# Side-chain swaps in a minibinder against Rot

The target is the HTH-type transcriptional regulator Rot from Staphylococcus aureus.

Target sequence: MHKLAHTSFGIVGMFVNTCMVAKYVIINWEMFSMKKVNNDTVFGILQLETLLGDINSIFSEIESEYKMSREEILILLTLWQKGSMTLKEMDRFVEVKPYKRTRTYNNLVELEWIYKERPVDDERTVIIHFNEKLQQEKVELLNFISDAIASRATAMQNSLNAIIAV

Starting binder sequence: MYQEVAREYRRARRRLVAKIAELEARVAASGSPEDRARLEAVREALEVLDEKMDEVLRHYRANGGDSDNPEVVEARRQLRATIAEVRELLS

Predicted starting complex, target first:
């Protein structure tokens, strides 16, 4: 036991009073900090979800208009940004669950968005290319996406501003 | 082949979506029974158009992308007929 706690009431009383003042200050600081953290943090977290909802609605609009999955859309966008690549290389940019990976790429091939190349000296390697005959369709899709983003731009900016103010 | 009819579908679809937004604003402002009835008709047209496009996709994928397969040809014809009806509805 602390030596001060075993002494006369005068010394013990001073120690207890000092502890009570320190405890009072700590409790009030914690209450103030919890209030601020709870209010500001909860609002900021909810704005993350609002922003995510707007992003998801952009993709939902594209999916409905073009009858393409999100993964198919992302694969095309990645090809247009980075150029042709192997299926293995694409896995680093667009995650497709194993159970639907083959169907995802086959959908794009069957609808002529992309074509596959198997090098003569390495048939296990598959390179995917954008079908340049669809340049007009590419421009139309990119314009559609730009419009979808523009229609949500103010809302997304407001959400982001609220998030970073946390 | 697919991309040609898909482009026609997307154009018709965007016109329907734009008309729906216009009518929703008018209904919200006035509540006109005529505008509500027209809004419902345009919404139904969008559902039918999407159903016909889904049929084109289903047959195209089921037949390995063979645009000359009779089921694909018929599905495309039905979609184009629906697109013509949409154009008339919006004219």
């Amino acid at each position: 036991m602390h030596k001060l706690a075993h002494t006369s009431f005068g010394i013990v009383g001073m120690f207890v009073n000092t502890c009570m003042v320190a405890k009072y200050v700590i409790i009030n600081w914690e209450m103030f900090s919890m209030k601020k953290v709870n209010n500001d943090t909860v609002f900021g977290i909810l704005q993350l979800e609002t922003l995510l909802g707007d992003i998801n609605s952009i993709f939902s609009e594209i999916e409905s208009e073009y009858k393409m999955s999100r993964e198919e859309i992302l694969i095309l966008l990645t090809l247009w940004q980075k150029g042709s690549m192997t299926l293995k290389e694409m896995d680093r940019f667009v995650e497709v669950k194993p159970y639907k990976r083959t169907r995802t790429y086959n959908n794009l091939v069957e609808l002529e968005w992309i074509y596959k190349e198997r090098p003569v000296d390495d048939e296990r390697t598959v390179i995917i290319h954008f079908n340049e005959k669809l340049q007009q369709e590419k421009v139309e899709l990119l314009n559609f996406i730009s419009d979808a983003i523009a229609s949500r731009a103010t809302a997304m900016q407001n959400s982001l501003n609220a998030i970073i103010a946390v | 082949m697919y991309q040609e009819v898909a482009r026609e579908y997307r154009r018709a679809r965007r016109r329907l979506v734009a008309k729906i937004a216009e009518l929703e604003a008018r209904v919200a402002a006035s509540g006109s029974p005529e505008d509500r009835a027209r809004l419902e008709a345009v919404r139904e047209a969008l559902e039918v158009l999407d159903e016909k496009m889904d049929e084109v996709l289903r047959h195209y994928r089921a037949n390995g992308g063979d645009s000359d397969n009779p089921e694909v040809v018929e599905a495309r014809r039905q979609l184009r007929a629906t697109i013509a009806e949409v154009r008339e509805l919006l004219s």

None of these binders has been made or assayed, so every structure and outcome here is a computed prediction.

Round 1. The swaps are Y2->I + R10->Y, both in helix 1 of the binder. In the starting design, Y2 rests on target L111, and R10 lies against target E65 and Y66. Should these swaps be made, recognition of the target is predicted to deteriorate sharply. The variant has no reliable placement, so no new contacts can be assigned. A tyrosine lacks the flexibility and positive charge that may suit the acidic E65, but either swap could be responsible. The starting design remains the incumbent.

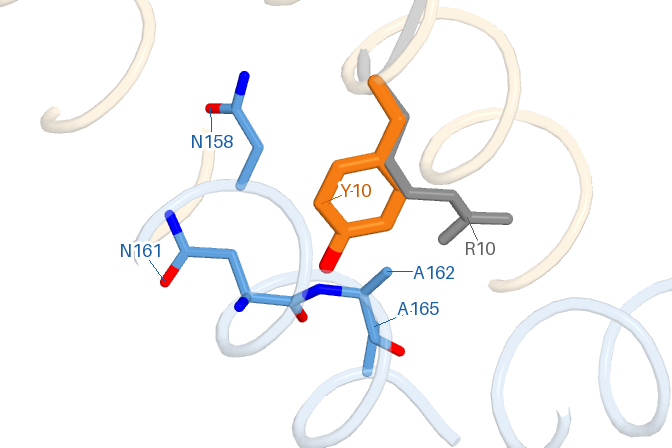
R10->Y with the old binder laid onto the new pose, showing the old side chain in gray, the new one in orange, and target N158, N161, A162 and A165 in blue. Throughout, dashed lines are the polar contacts of just the one model drawn; the text goes by what most predictions agree on, which may be fewer bonds.

Round 2. The swaps are Q3->L + D54->E. Binder Q3, in helix 1, hydrogen-bonds to the backbone of target L111 and touches target W113, L134 and E137. Binder D54, in helix 2, forms a salt bridge with target K67. This variant, modelled against the target: a large loss in predicted affinity. No dependable pose emerges. Leucine cannot make a side-chain hydrogen bond, and glutamate holds its charge one carbon farther out than aspartate, so either contact might be disturbed. Neither swap is kept.

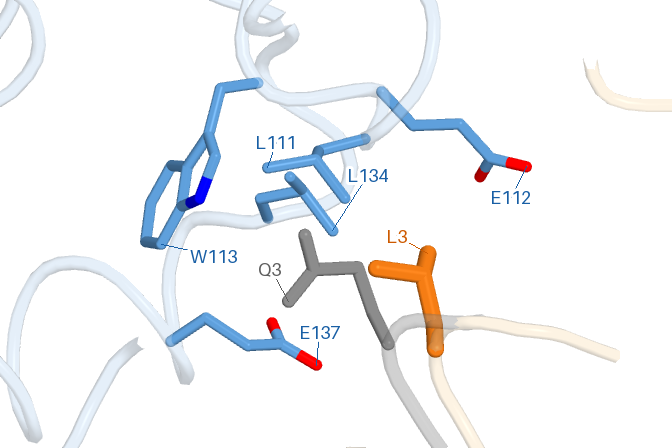
Q3->L beside target L111, E112, W113, L134 and E137.

Round 3. Y2->L + Q3->L changes neighbors at the start of helix 1, where Y2 touches target L111 and Q3 meets target L111, W113, L134 and E137. For binding to the target, the pair is predicted to be strongly detrimental. The placement is too uncertain to give contacts. Q3->L is shared with round 2, which hints that a branched leucine fits this spot poorly, although it is not tested alone. The incumbent stands.

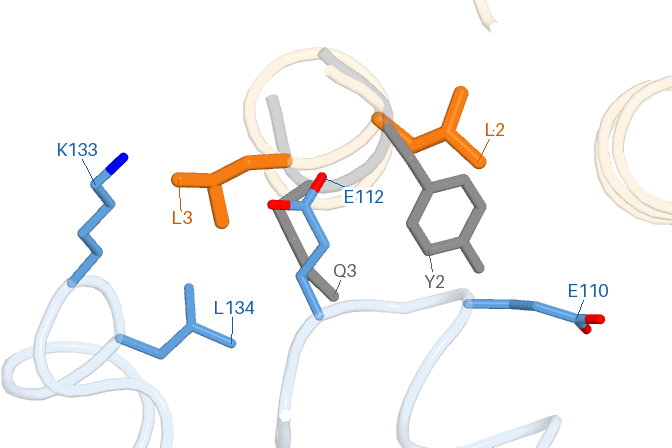
Y2->L + Q3->L, with the old binder laid onto the new pose, beside target E110, E112, K133 and L134.

Round 4. The swaps are R7->H + Y9->E in helix 1, where R7 lies against target E140 and Y9 against target K67. Predicted binding to the target after these swaps: about unchanged. H7 hydrogen-bonds to E140, while E9 has no lasting contact. The backbone at binder M1 and Y2 gains hydrogen bonds to target E112, and binder R61 gains one to the K67 backbone. Meanwhile, binder R13 loses its salt bridge to target E65, and binder M53 and D54 lose their contacts with K67. The gains and losses may roughly cancel, and the incumbent stays.

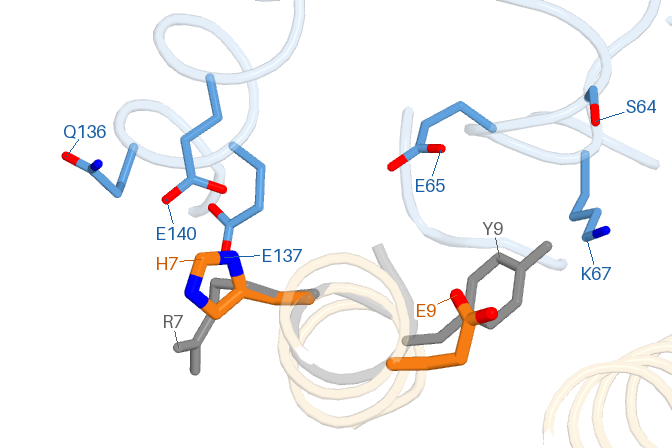
R7->H + Y9->E with target S64, E65, K67, Q136, E137 and E140.

Round 5. Q3->M + Y9->F replaces the glutamine that bonds to the target L111 backbone and the tyrosine that lies on target K67. With these swaps, the modelled association of the binder with the target improves. M3 keeps contact with target W113 and L134 but gives up the hydrogen bond and target E137, and F9 stays on K67. In helix 2, binder D50 gains a salt bridge to K67, Y60 settles against target E110 and hydrogen-bonds to its backbone, and L57 leaves L111. A flexible, nonpolar methionine plausibly suits W113 and L134, and a ring needs no hydroxyl to cover the hydrocarbon stem of a lysine. The credit cannot be divided, and both swaps enter the new incumbent.

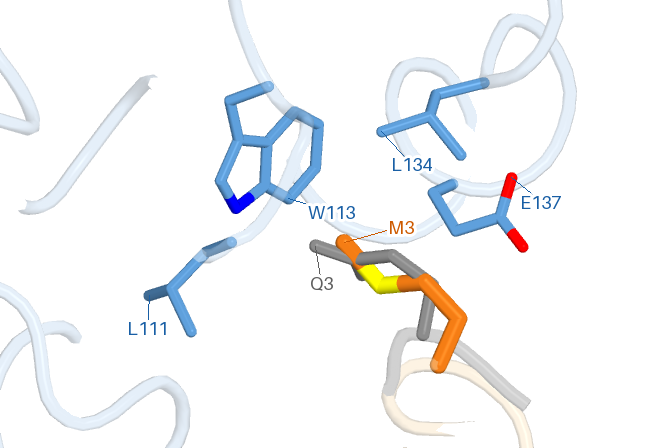
Q3->M beside target L111, W113, L134 and E137.

Round 6. The swaps are Y2->V + Y60->H. Binder Y2 touches target L111, while Y60 in helix 2 touches target E110 and L111 and bonds to the E110 backbone. Should both be made, recognition of the target is expected to continue almost unaltered. V2 only grazes L111, and H60 only grazes E110. Elsewhere, binder R14 reaches target F144, and binder R61 forms a salt bridge with E110. These gains may offset the thinner packing, and neither tyrosine appears indispensable. The swaps are not carried forward.

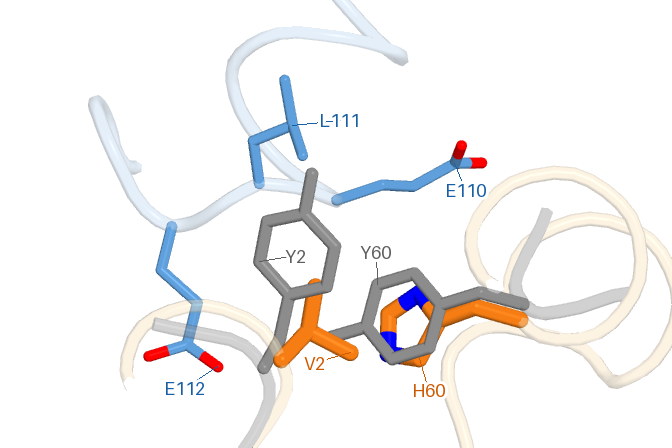
Y2->V + Y60->H with target E110, L111 and E112.

Round 7. Y2->L + M3->W alters the tyrosine on target L111 and the methionine on target W113 and L134. This variant, set against the target: a loss in computed affinity. L2 still touches L111, and W3 lies on target E112 and L134 without reaching W113. Binder R7 gains packing and a hydrogen bond with target Q136, and binder R10 gains a salt bridge to target E140, yet these do not compensate. The rigid indole may be too bulky to sit where methionine does, though the swap at position 2 could also contribute. The incumbent is retained.

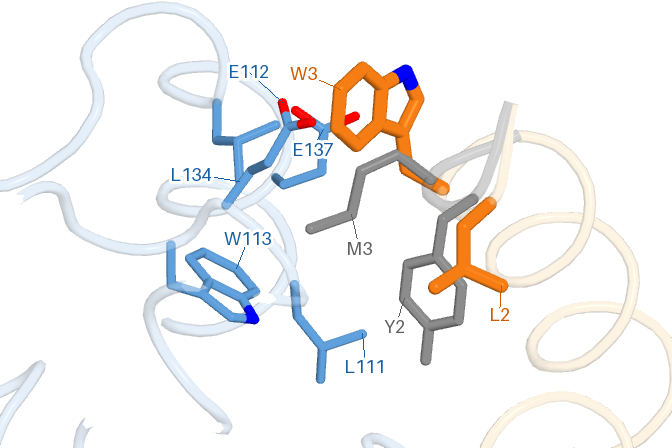
Y2->L + M3->W with target L111, E112, W113, L134 and E137.

Round 8. The swaps are R10->Y + R14->L, a turn apart on helix 1. R10 lies against target E65 and Y66, and R14 forms a salt bridge with E65 and a hydrogen bond with Y66. For predicted binding to the target, the pair is severely detrimental. The binder finds no convincing pose. Removing two positive side chains from around an acidic target residue is a plausible cause, with the share of each unknown. Both arginines stay.

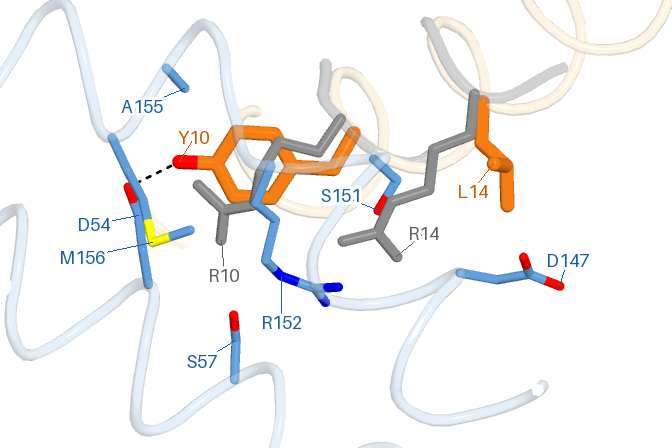
R10->Y + R14->L, with the old binder laid onto the new pose, beside target D54, S57, D147, S151, R152, A155 and M156.

Round 9. F9->W + R10->K changes the ring on target K67 and the arginine on target E65 and Y66. Binding to the target after these swaps: greatly reduced, by prediction. No trustworthy contacts can be read, even though one residue is still aromatic and the other still positive. Shape may therefore matter here: tryptophan could crowd K67, or lysine could lack the flat guanidinium surface that arginine offers to Y66. The incumbent is unchanged.

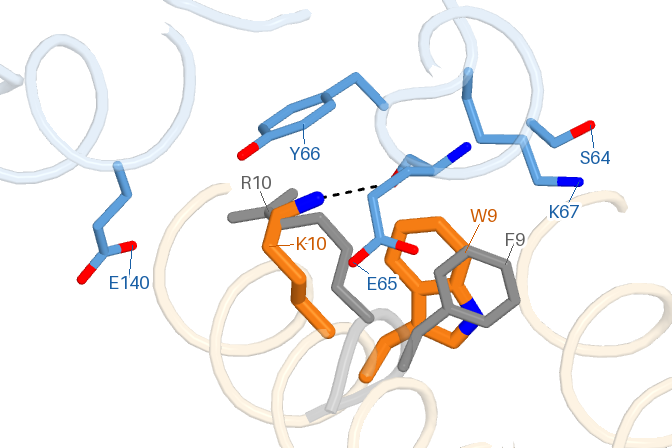
F9->W + R10->K with target S64, E65, Y66, K67 and E140.

Round 10. The swaps are R10->A + D50->Y. Binder R10 covers target E65 and Y66 from helix 1, and binder D50 pairs with target K67 from helix 2. With these swaps, the computed association with the target deteriorates badly. The pose is unresolved. Alanine removes most of a packing side chain and tyrosine removes a charge partner of K67, so the same short stretch of target probably loses support from both helices. Neither swap is adopted.

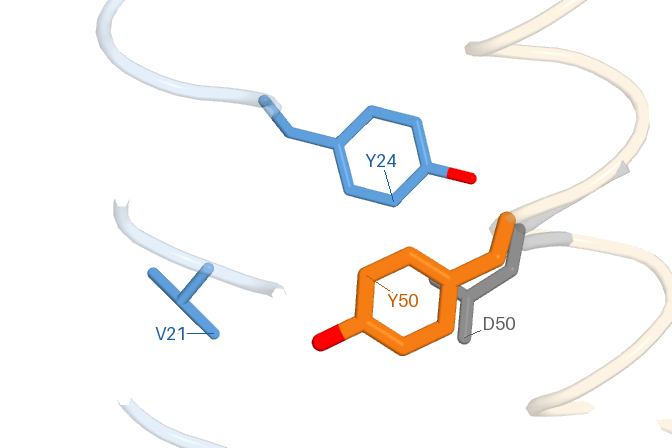
D50->Y, with the old binder laid onto the new pose, beside target V21 and Y24.

Round 11. F9->Y + L57->Q changes residues in helices 1 and 2 that both lie against target K67. Should the pair be made, predicted recognition of the target will fall steeply. There is no credible pose to inspect. Tyrosine at position 9 sits on K67 in the starting design, so suspicion falls more on L57->Q, which puts a polar amide where leucine probably covers the lysine stem. That remains an inference, since the swaps come together. The incumbent holds.

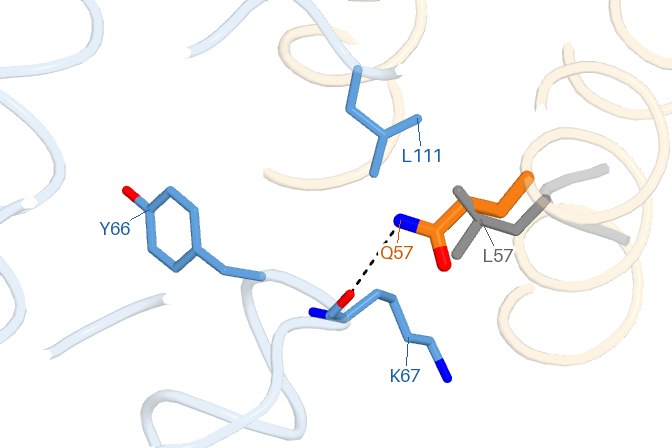
L57->Q beside target Y66, K67 and L111.

Round 12. The swaps are R10->V + R61->Q. R10 rests on target E65 and Y66, and R61 in helix 2 hydrogen-bonds to target N107. The variant, assessed against the target: a large drop in expected affinity. Its position on the target is uncertain. A short, branched valine is unlikely to match the reach of arginine and is less favorable in a helix, though a cost from R61->Q cannot be excluded. Both swaps are dropped.

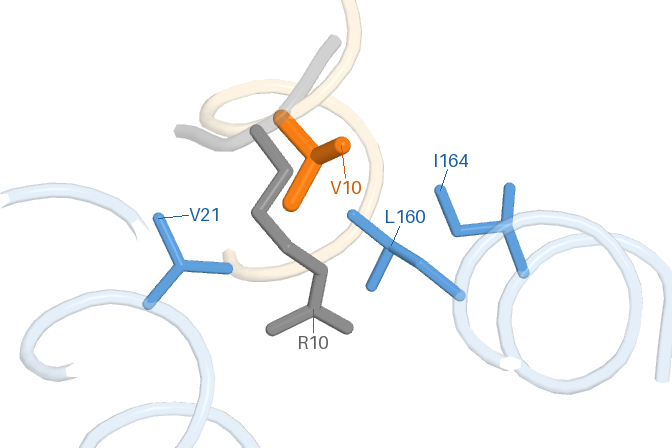
R10->V, with the old binder laid onto the new pose, beside target V21, L160 and I164.

Round 13. F9->K + R61->Y replaces the ring against target K67 and the arginine bonded to target N107. For binding to the target, the combination is computed to be highly detrimental. Again no firm pose results. Lysine at position 9 would put a positive charge beside K67, and repulsion would be consistent with the tolerance of glutamate there in round 4. Tyrosine at position 61 might also fail to replace the bond to N107. The incumbent carries on.

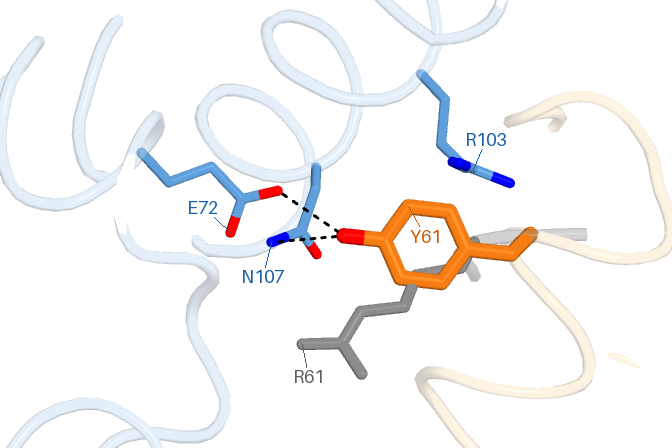
R61->Y, with the old binder laid onto the new pose, beside target E72, R103 and N107.

Round 14. The swaps are R13->L + D50->Y. R13 in helix 1 touches target S64 and E65 and forms a salt bridge with the latter, while D50 forms one with target K67. Modelled binding to the target after the pair: much reduced. The new side chains cannot be placed against the target with confidence. Each swap removes a charge that complements this patch, which is a likely explanation, but their effects are not separated. Neither is kept.

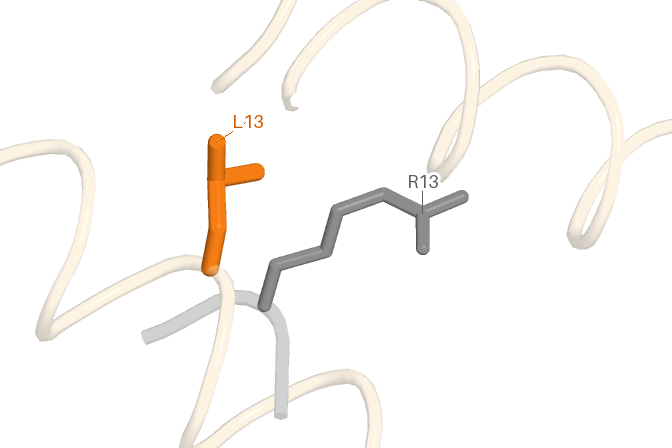
R13->L, with the old binder laid onto the new pose and no target residue near enough to draw.

Round 15. The swaps are G65->A + V86->I, in a binder loop and helix 3 respectively, and neither old residue keeps contact with the target. With these swaps, the predicted association seems to improve slightly. Binder A65 now touches target E110, while I86 has no lasting target contact. The added methyl group may supply a little packing or stiffen the loop, and isoleucine may affect the binder's own fold. Both pass into the new incumbent.

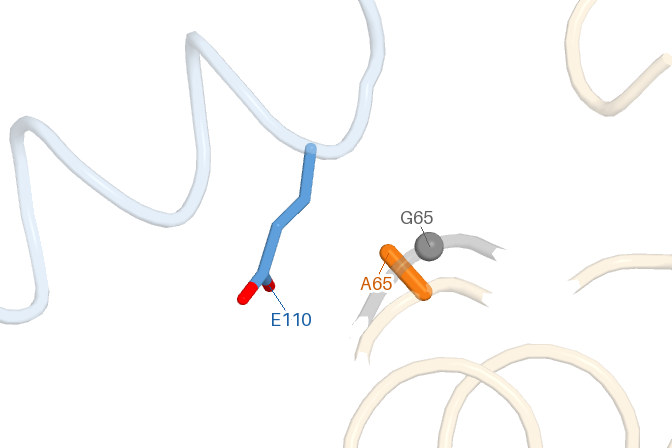
Binder G65->A beside target E110.

Round 16. R38->L + E55->D changes two helix 2 residues that have no persistent contact with the target. Should they be made, recognition of the target is predicted to continue much as before. Neither new residue engages the target. Binder R14 gains target F144 but loses its hydrogen bond to target Y66, binder R13 and Y60 lose packing on target E65 and E110 respectively, and binder R61 comes near the like-charged target R103. These indirect shifts appear to have little net effect, and the swaps are left out.

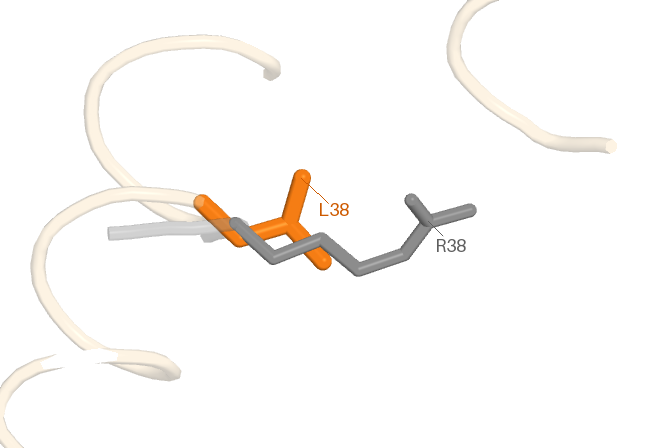
R38->L, with no target residue near enough to draw.

Round 17. The swaps are H59->L + N69->H, in helix 2 and the following loop, and neither old residue holds a target contact. This variant, modelled against the target: a gain in predicted affinity. L59 and H69 make no stable target contact either, so the contacts do not explain the gain. Leucine favors helices and might steady the segment bearing binder Y60 and R61, but this is conjecture, and either swap could be responsible. Both are kept.

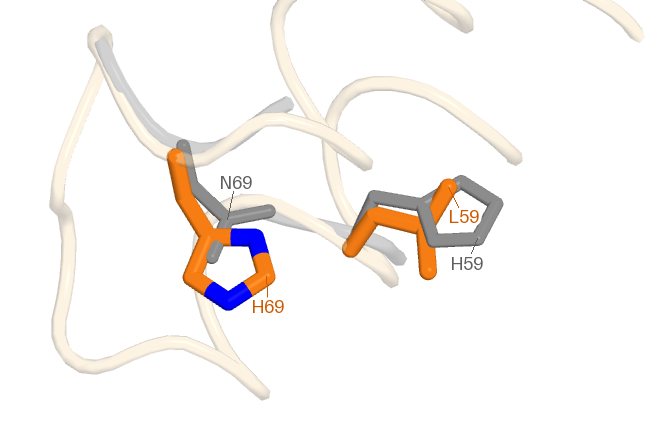
H59->L + N69->H, with no target residue near enough to draw.

The best design overall is the round 17 incumbent, which carries Q3->M + Y9->F + H59->L + G65->A + N69->H + V86->I. It is predicted to bind far better than the starting design, with moderate confidence in the modelled interface. In this model, binder M3 touches target E112 and L134, binder R7 pairs with target E137, and the contact between binder A65 and target E110 no longer appears.

Final binder sequence: MYMEVAREFRRARRRLVAKIAELEARVAASGSPEDRARLEAVREALEVLDEKMDEVLRLYRANGADSDHPEVVEARRQLRATIAEIRELLS

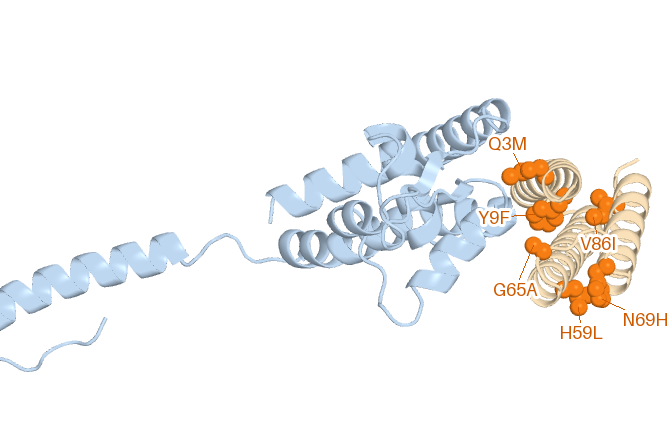
The whole final complex, with the target in pale blue, the binder in pale orange, and side chains that differ from the start as orange spheres.

The predictions favor a binder that complements target S64 through K67 in both charge and shape. Arginines at binder positions 10, 13 and 14 surround target E65, with R10 also lying on target Y66. Aspartates at binder positions 50 and 54 pair with the charge of target K67, while nonpolar F9, M53 and L57 pack around it. Every variant lacking R10 fares far worse, even with lysine in its place, although each carries a second swap.

At the other patch, around target E110 to W113 and L134, the predictions favor a flexible, nonpolar methionine at binder position 3. Binder Y2 and Y60 cover target L111 and E110, though smaller residues are tolerated there. Binder R61 meets target N107 and E110, despite lying near the positive target R103. Positions without direct contacts also deserve attention, since one of the clear gains comes from them.

On the evidence of paired swaps, the predictions favor avoiding leucine or tryptophan at position 3, lysine or tryptophan at position 9, glutamine at position 57, and the removal of charges that face target E65 and K67.